Mutational analysis of a minibinder against sporulation protein YabP

The target is the bacterial sporulation protein YabP, with the sequence: MEEKVRVKRPHRLNMEDRKRIDFTGITDVVSFDPVKVVLESDYGHITIKGEGLHVNRLSVEKGELDLDGRVDSVCYSEAGMKNKQDSFMSRLLR

The starting design is a 71-residue minibinder: GPSLEEAFRRLLAVFPEPETQEVLRRMYRQARETGYVDVRIPREDFYAALMFAKLYRVVEGKPLKLDIEVQ

Computed backbone of the complex, before any changes:
Amino acid sequence: MEEKVRVKRPHRLNMEDRKRIDFTGITDVVSFDPVKVVLESDYGHITIKGEGLHVNRLSVEKGELDLDGRVDSVCYSEAGMKNKQDSFMSRLLR
Amino acid sequence: GPSLEEAFRRLLAVFPEPETQEVLRRMYRQARETGYVDVRIPREDFYAALMFAKLYRVVEGKPLKLDIEVQ
Repeated sequence: MEEKVRVKRPHRLNMEDRKRIDFTGITDVVSFDPVKVVLESDYGHITIKGEGLHVNRLSVEKGELDLDGRVDSVCYSEAGMKNKQDSFMSRLLR
Repeated sequence: GPSLEEAFRRLLAVFPEPETQEVLRRMYRQARETGYVDVRIPREDFYAALMFAKLYRVVEGKPLKLDIEVQ
């Protein structure tokens, strides 16, 4: 009897010079602003803090995201709390 | 909840700049016609594009197939 096995999306992070991070395995951009980006993956939320952060490329179906800017920290956590974009969307769609 | 068309109209009202609205209208058309959005946009429009993708996910109940390249 065959059991269904859910495969987590492989997740990788490659950072160069604290000026660029290329991600794979990203399932959502939870929130974005130039000092704080929160991404979702099968391995938890990823919070990137910095200055002048901006996204050069996003492919949702491939799960890829390229981030530029000065990177001060990258922190993994379990699924996060509410964020500003969620509150905005809720009000817009009310 | 609102239809995708109504939700999109509300989103346009949040971003009054004409160039940003043109990006959003192009994304909306692609989403409706093919279900796949592939756009090249200026950096200043990324936030609006992201909000469209989030709006689509909430209203349609599934992630938008999306490729964005920032110029």

The site has two parts. One is a stretch of target strands, including D28 to F32 and H54 to S59, followed by the loop residues V60 and E61. The other is a largely hydrophobic helical surface bearing Q85, F88, M89, L92 and L93. The binder's second strand pairs with the target backbone at N56, L58 and V60, its first helix meets the helical surface, and its third helix spans both parts.

All structures and outcomes here come from computation, not from experiment. Each variant is built on, and compared with, the best design so far, called the reference. Mutations belong to the binder and are carried forward only when a variant becomes the reference.

With P2W+E69D, predicted binding is essentially unaffected, and the start remains the reference. Tryptophan keeps the loop's contact with target L93 and adds a hydrogen bond to its backbone, while either acid at strand position 69 only grazes the target. Binder R10 loses its bond to target R94 and binder V59 leaves target L93, which may offset the gain.

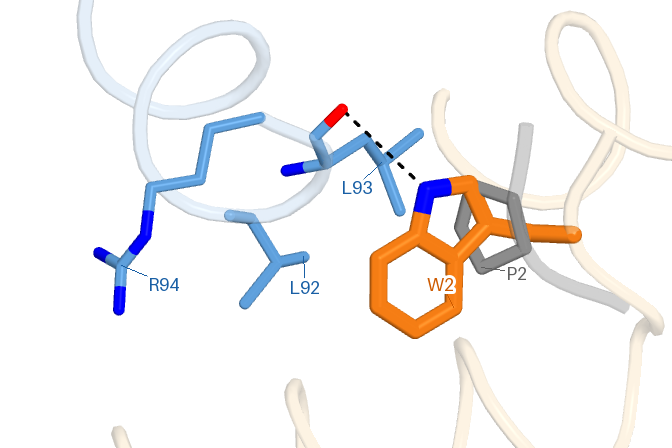
P2W beside target L92, L93 and R94, with the old side chain gray, the new one orange and target residues blue. Each close-up shows one of several predicted models, with close polar atoms joined by dashes; only those that persist from model to model count as bonds in the text.

Following K54N+E69D, the target is expected to be bound less well than by the reference. From the third helix, binder K54 forms a salt bridge with target D28 and hydrogen bonds to the backbone of V29 and V30. The shorter, neutral asparagine only rests against target M89, and binder R57 also loses its bridge to D28. Since E69D was tolerated in the previous pairing, K54N is the likelier cause.

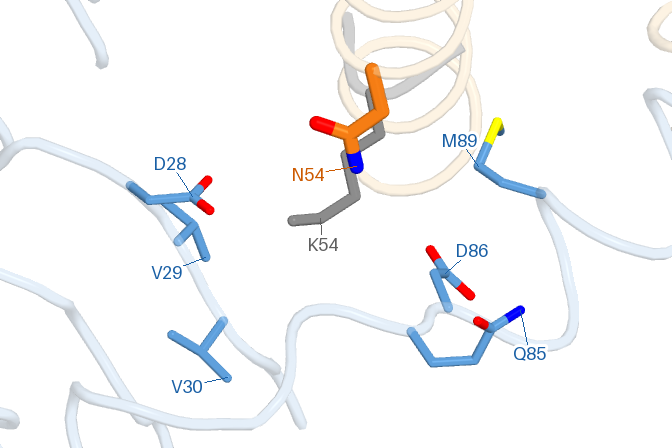
K54N with target D28, V29, V30, Q85 and M89.

According to the prediction, L66Q+V70L makes the binder worse at holding the target. Both strand positions keep their backbone pairing, but Q66 drops a hydrogen bond to target E61, L70 no longer touches target V55, and binder I68 loses its packing against target L58. Backbone pairing apparently needs well-fitting side chains to support it.

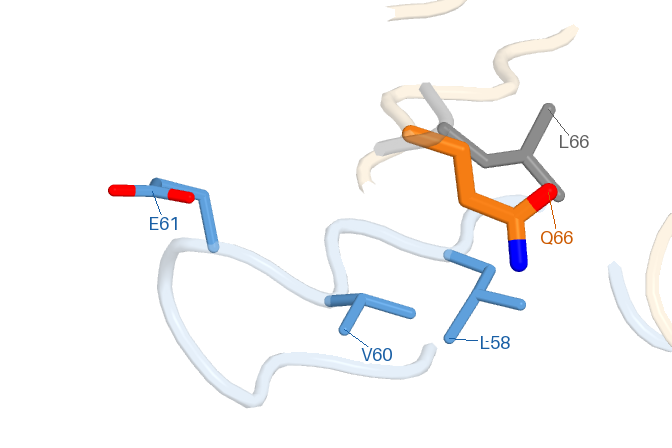
L66Q with target L58, V60 and E61.

The model estimates that R43H+R57Y diminishes binding. In the third helix, histidine still touches target H54 but lacks the arginine's hydrogen bond, and tyrosine gives up the salt bridge to target D28 without finding another partner. Either polar loss could be responsible.

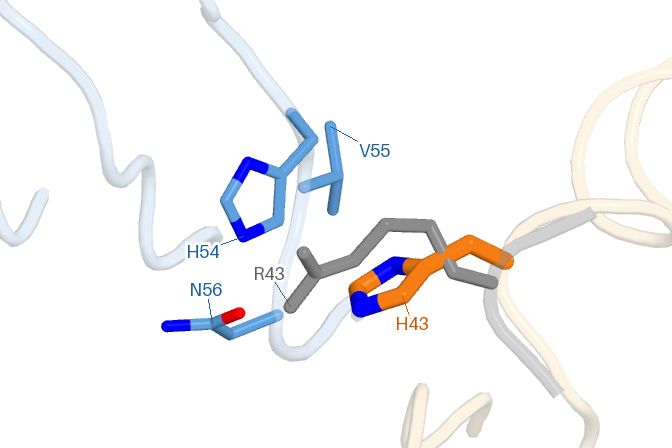
R43H with target H54, V55 and N56.

With K65P+D67E, predicted binding improves, and this variant becomes the reference. Loop position 65 only brushes target E61 before and after. On the strand, E67 keeps the aspartate's hydrogen bond and packing with target S59, but its charge is no longer close to E61. Reduced repulsion may help, as may a loop stiffened by proline.

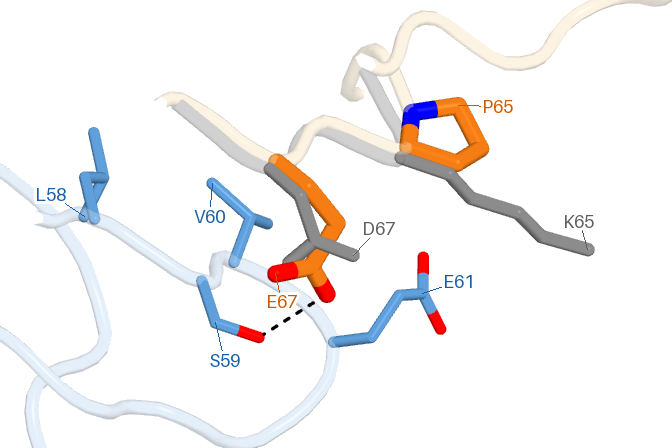
K65P+D67E with target L58, S59, V60 and E61.

Following R43A+F46L, the binder is expected to hold the target less well. Alanine abandons target H54, while the smaller leucine in the third helix still reaches target F32 and V55. Nearby, binder Y47 shifts from target Q85 to F32, and binder K54 loses its bond to target V30. The smaller side chains may seat the helix less snugly.

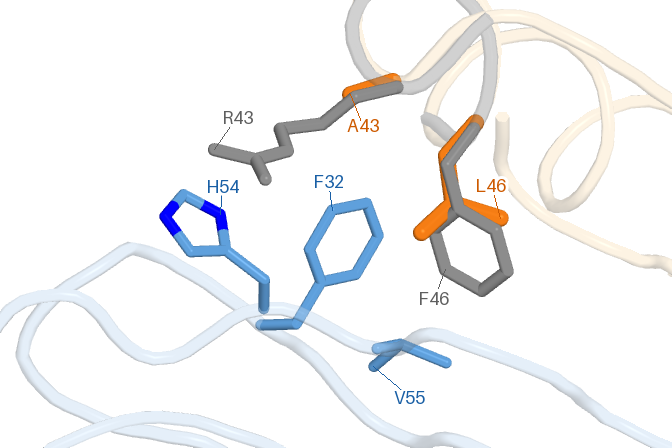
R43A+F46L with target F32, H54 and V55.

The prediction is that L55A+E60M makes the binder better at holding the target, so both are carried forward. Alanine retains the leucine's contacts with target M89 and L93, neither residue at position 60 engages the target consistently, and binder P65 now rests against target E61. A small residue may let the third helix settle closer, but the contacts do not establish the cause.

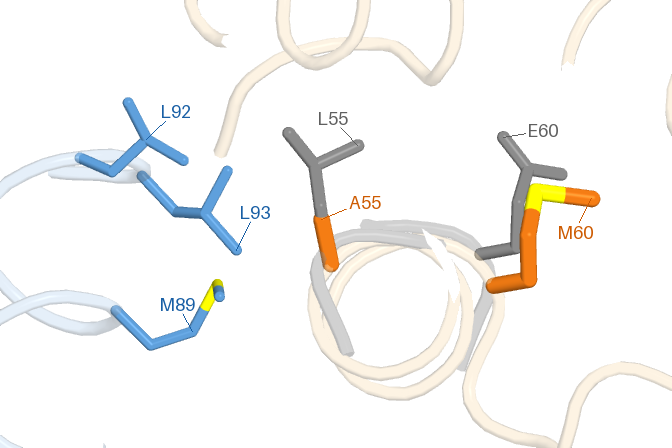
L55A+E60M with target M89, L92 and L93.

The model estimates that L50V+A55I weakens binding. In the third helix, V50 touches target F32 in place of V29, while I55 adds target L92 to its neighbors M89 and L93. More contact is thus no guarantee of gain. Both new residues are β-branched, which helices accommodate poorly, and losing V29 may also matter.

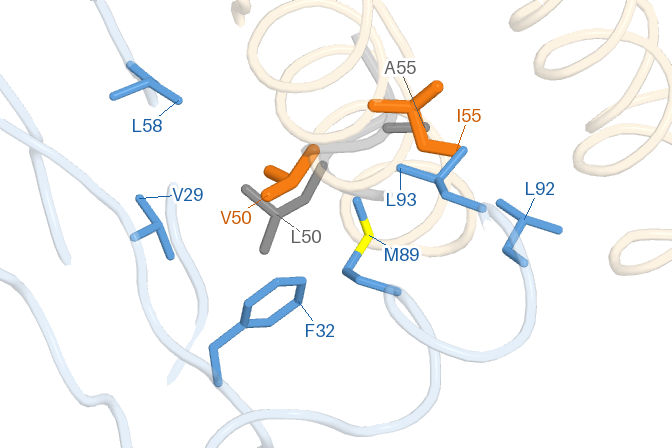
L50V+A55I with target V29, F32, M89, L92 and L93.

For Y36R+A53G, predicted binding improves, giving a new reference. Loop residue Y36 had no lasting partner, whereas arginine forms a salt bridge with target E61. Helix position 53 stays out of contact, but binder Y47 and L50 both gain target F32. Binder E67 is again near the like charge of E61. The new bridge is a plausible source of the gain, though it is not isolated from the glycine.

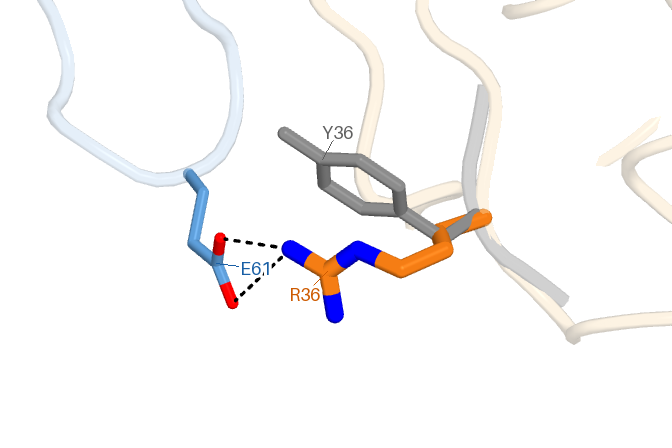
Y36R with target E61.

Following F46Y+L50A, the target is expected to be bound far less well. In the reference, binder F46 lies against target F32, V55 and L58, and binder L50 against V29 and F32. Tyrosine loses L58, and alanine scarcely reaches F32. Adding a hydroxyl while removing nonpolar bulk probably spoils the fit to this hydrophobic patch.

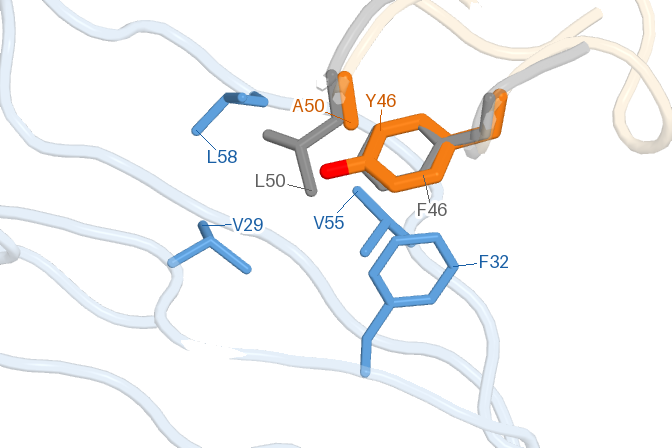
F46Y+L50A with target V29, F32, V55 and L58.

According to the prediction, K54G+E67D loosens the binder's hold. Aspartate preserves the interactions with target S59, but glycine forfeits both the salt bridge to target D28 and the bond to the V29 backbone. Contacts with the target helix also rearrange, with gains for binder A7, R10 and L11 and losses for V14, A55 and V59. The missing lysine again seems the likelier cause.

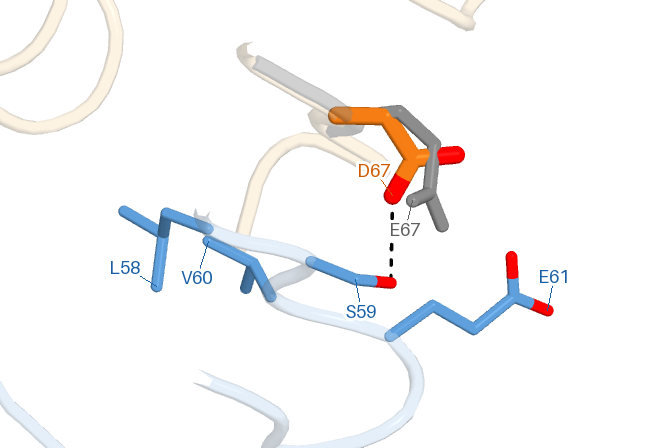
E67D with target L58, S59, V60 and E61.

The model estimates that R10N+K54Q diminishes binding. In the first helix, N10 keeps a hydrogen bond to the backbone of target L92, but loses the arginine's packing there and its bond to target R94. Q54 hydrogen bonds to target D28, without the charge pairing or the link to V29. Neutral amides seem to replace these long basic side chains only in part.

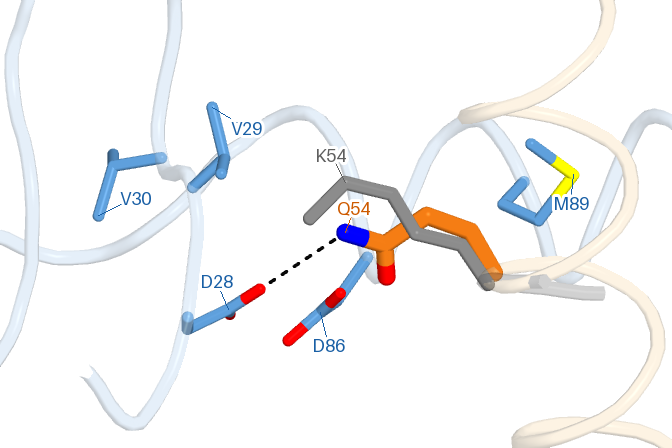
K54Q with target D28, V29 and V30.

With L50V+E67A, predicted binding suffers. Valine again touches target F32 but not V29, alanine cannot supply the side-chain hydrogen bond to target S59, and binder A55 loses target L93. Removing the charge near target E61 evidently does not make up for these losses.

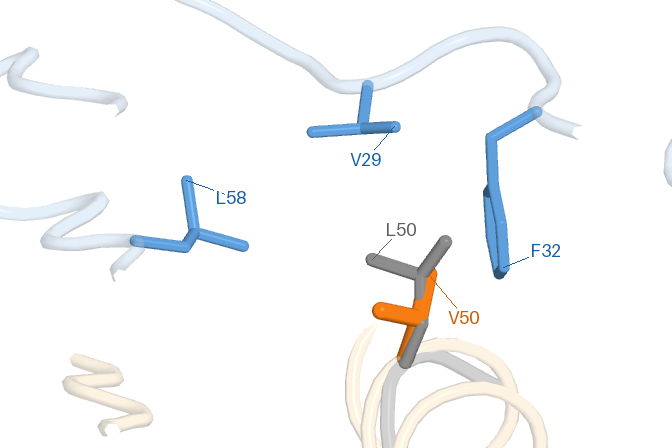
L50V with target V29, F32 and L58.

Following L66Y+E67S, the binder is expected to hold the target far less well. Locally little seems amiss: Y66 keeps the pairing with target V60 and adds L58, while serine still bonds to target S59. However, binder I68 loses target L58, and binder Y47 and L50 lose target F32. The bulky ring may displace its neighbors, a cost apparently not repaid by new polar contacts from binder K54 and R57.

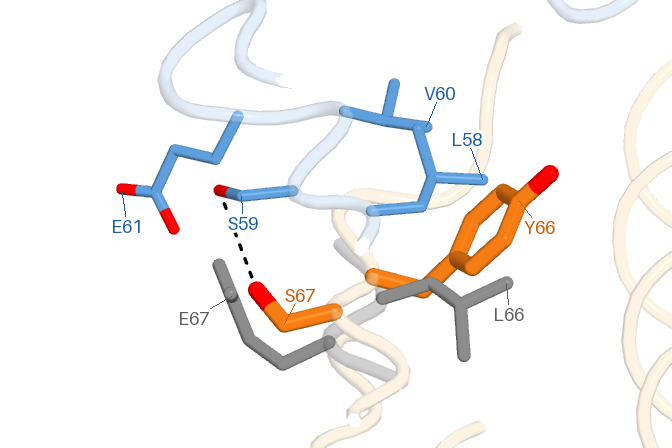
L66Y+E67S with target L58, S59, V60 and E61.

The prediction is that P2G+F46N makes the binder much worse at holding the target. Glycine lets go of target L93. N46 touches target H54 and V55 and bonds to the V55 backbone, but leaves F32 and L58. Binder L50 also loses target V29, and binder K54 its bridge to D28. A small polar residue probably cannot fill the space the phenyl ring occupied.

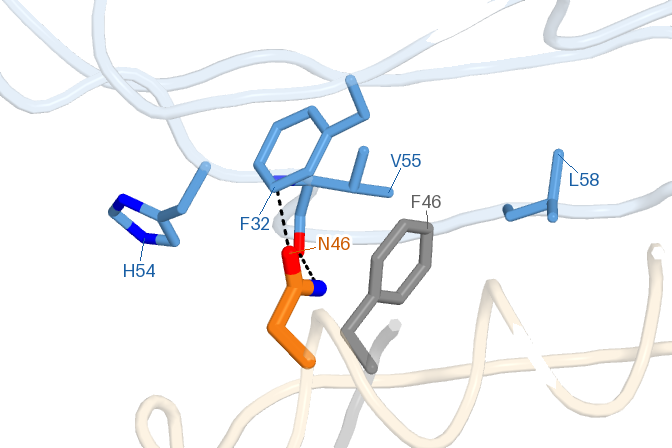
F46N with target F32, H54, V55 and L58.

The model estimates that F46Y+Y47F greatly diminishes binding. F47 keeps target F32 and adds Q85, while Y46 once more loses target L58. Both variants containing F46Y fall sharply, which suggests that a hydroxyl is unwelcome here, although the mutation never appears alone.

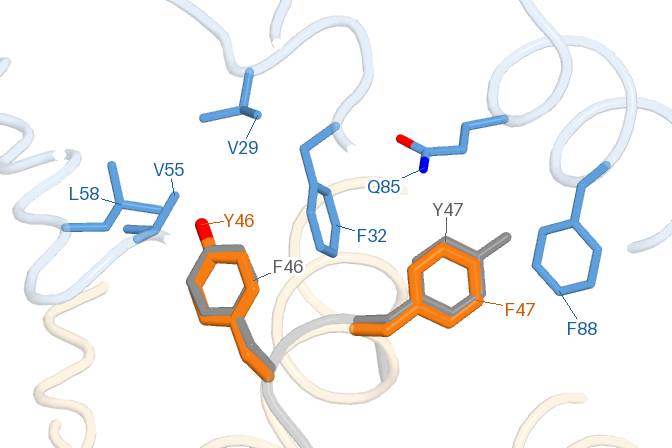
F46Y+Y47F with target V29, F32, V55, L58, Q85 and F88.

With L50F+E69H, predicted binding suffers. Phenylalanine retains target V29 but loses F32, and binder A55 loses target L93, while H69 gains a contact with target R57. With smaller residues also faring poorly at position 50, leucine's shape may be what lets it reach both V29 and F32.

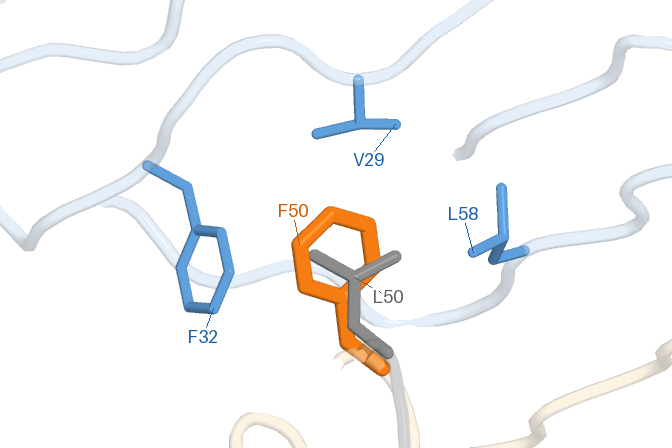
L50F with target V29, F32 and L58.

The best design overall is the reference carrying K65P+D67E, L55A+E60M and Y36R+A53G. It is predicted to bind far better than the start, and its interface is modelled with confidence. Its sequence is: GPSLEEAFRRLLAVFPEPETQEVLRRMYRQARETGRVDVRIPREDFYAALMFGKAYRVVMGKPLPLEIEVQ

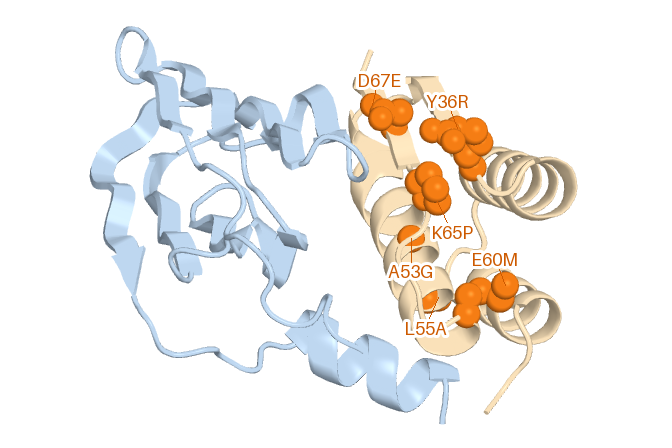
The final complex, with the target pale blue, the binder pale orange and side chains that differ from the start as orange spheres.

Because the mutations come in pairs, preferences at single positions remain inferences. The predictions favor a hydrophobic center in which binder F46 and L50, assisted by Y47, cover target V29, F32, V55 and L58. They also favor a binder strand with L66, I68 and V70 paired along target N56 to V60, and a hydrogen-bonding residue, here glutamate, at position 67 facing target S59. Against the target helix, the best design places nonpolar L11, V14, M51, V58 and V59, with a small alanine at 55.

Around these surfaces, the predictions favor long basic side chains on the binder: K54 for target D28 and the V29 backbone, R10 for the backbone of target L92 and R94, R36 for target E61, and R43 against target H54. They disfavor removing the charge at binder position 54, making 46 smaller or more polar, making 50 either smaller or larger, and placing glutamine or tyrosine at 66.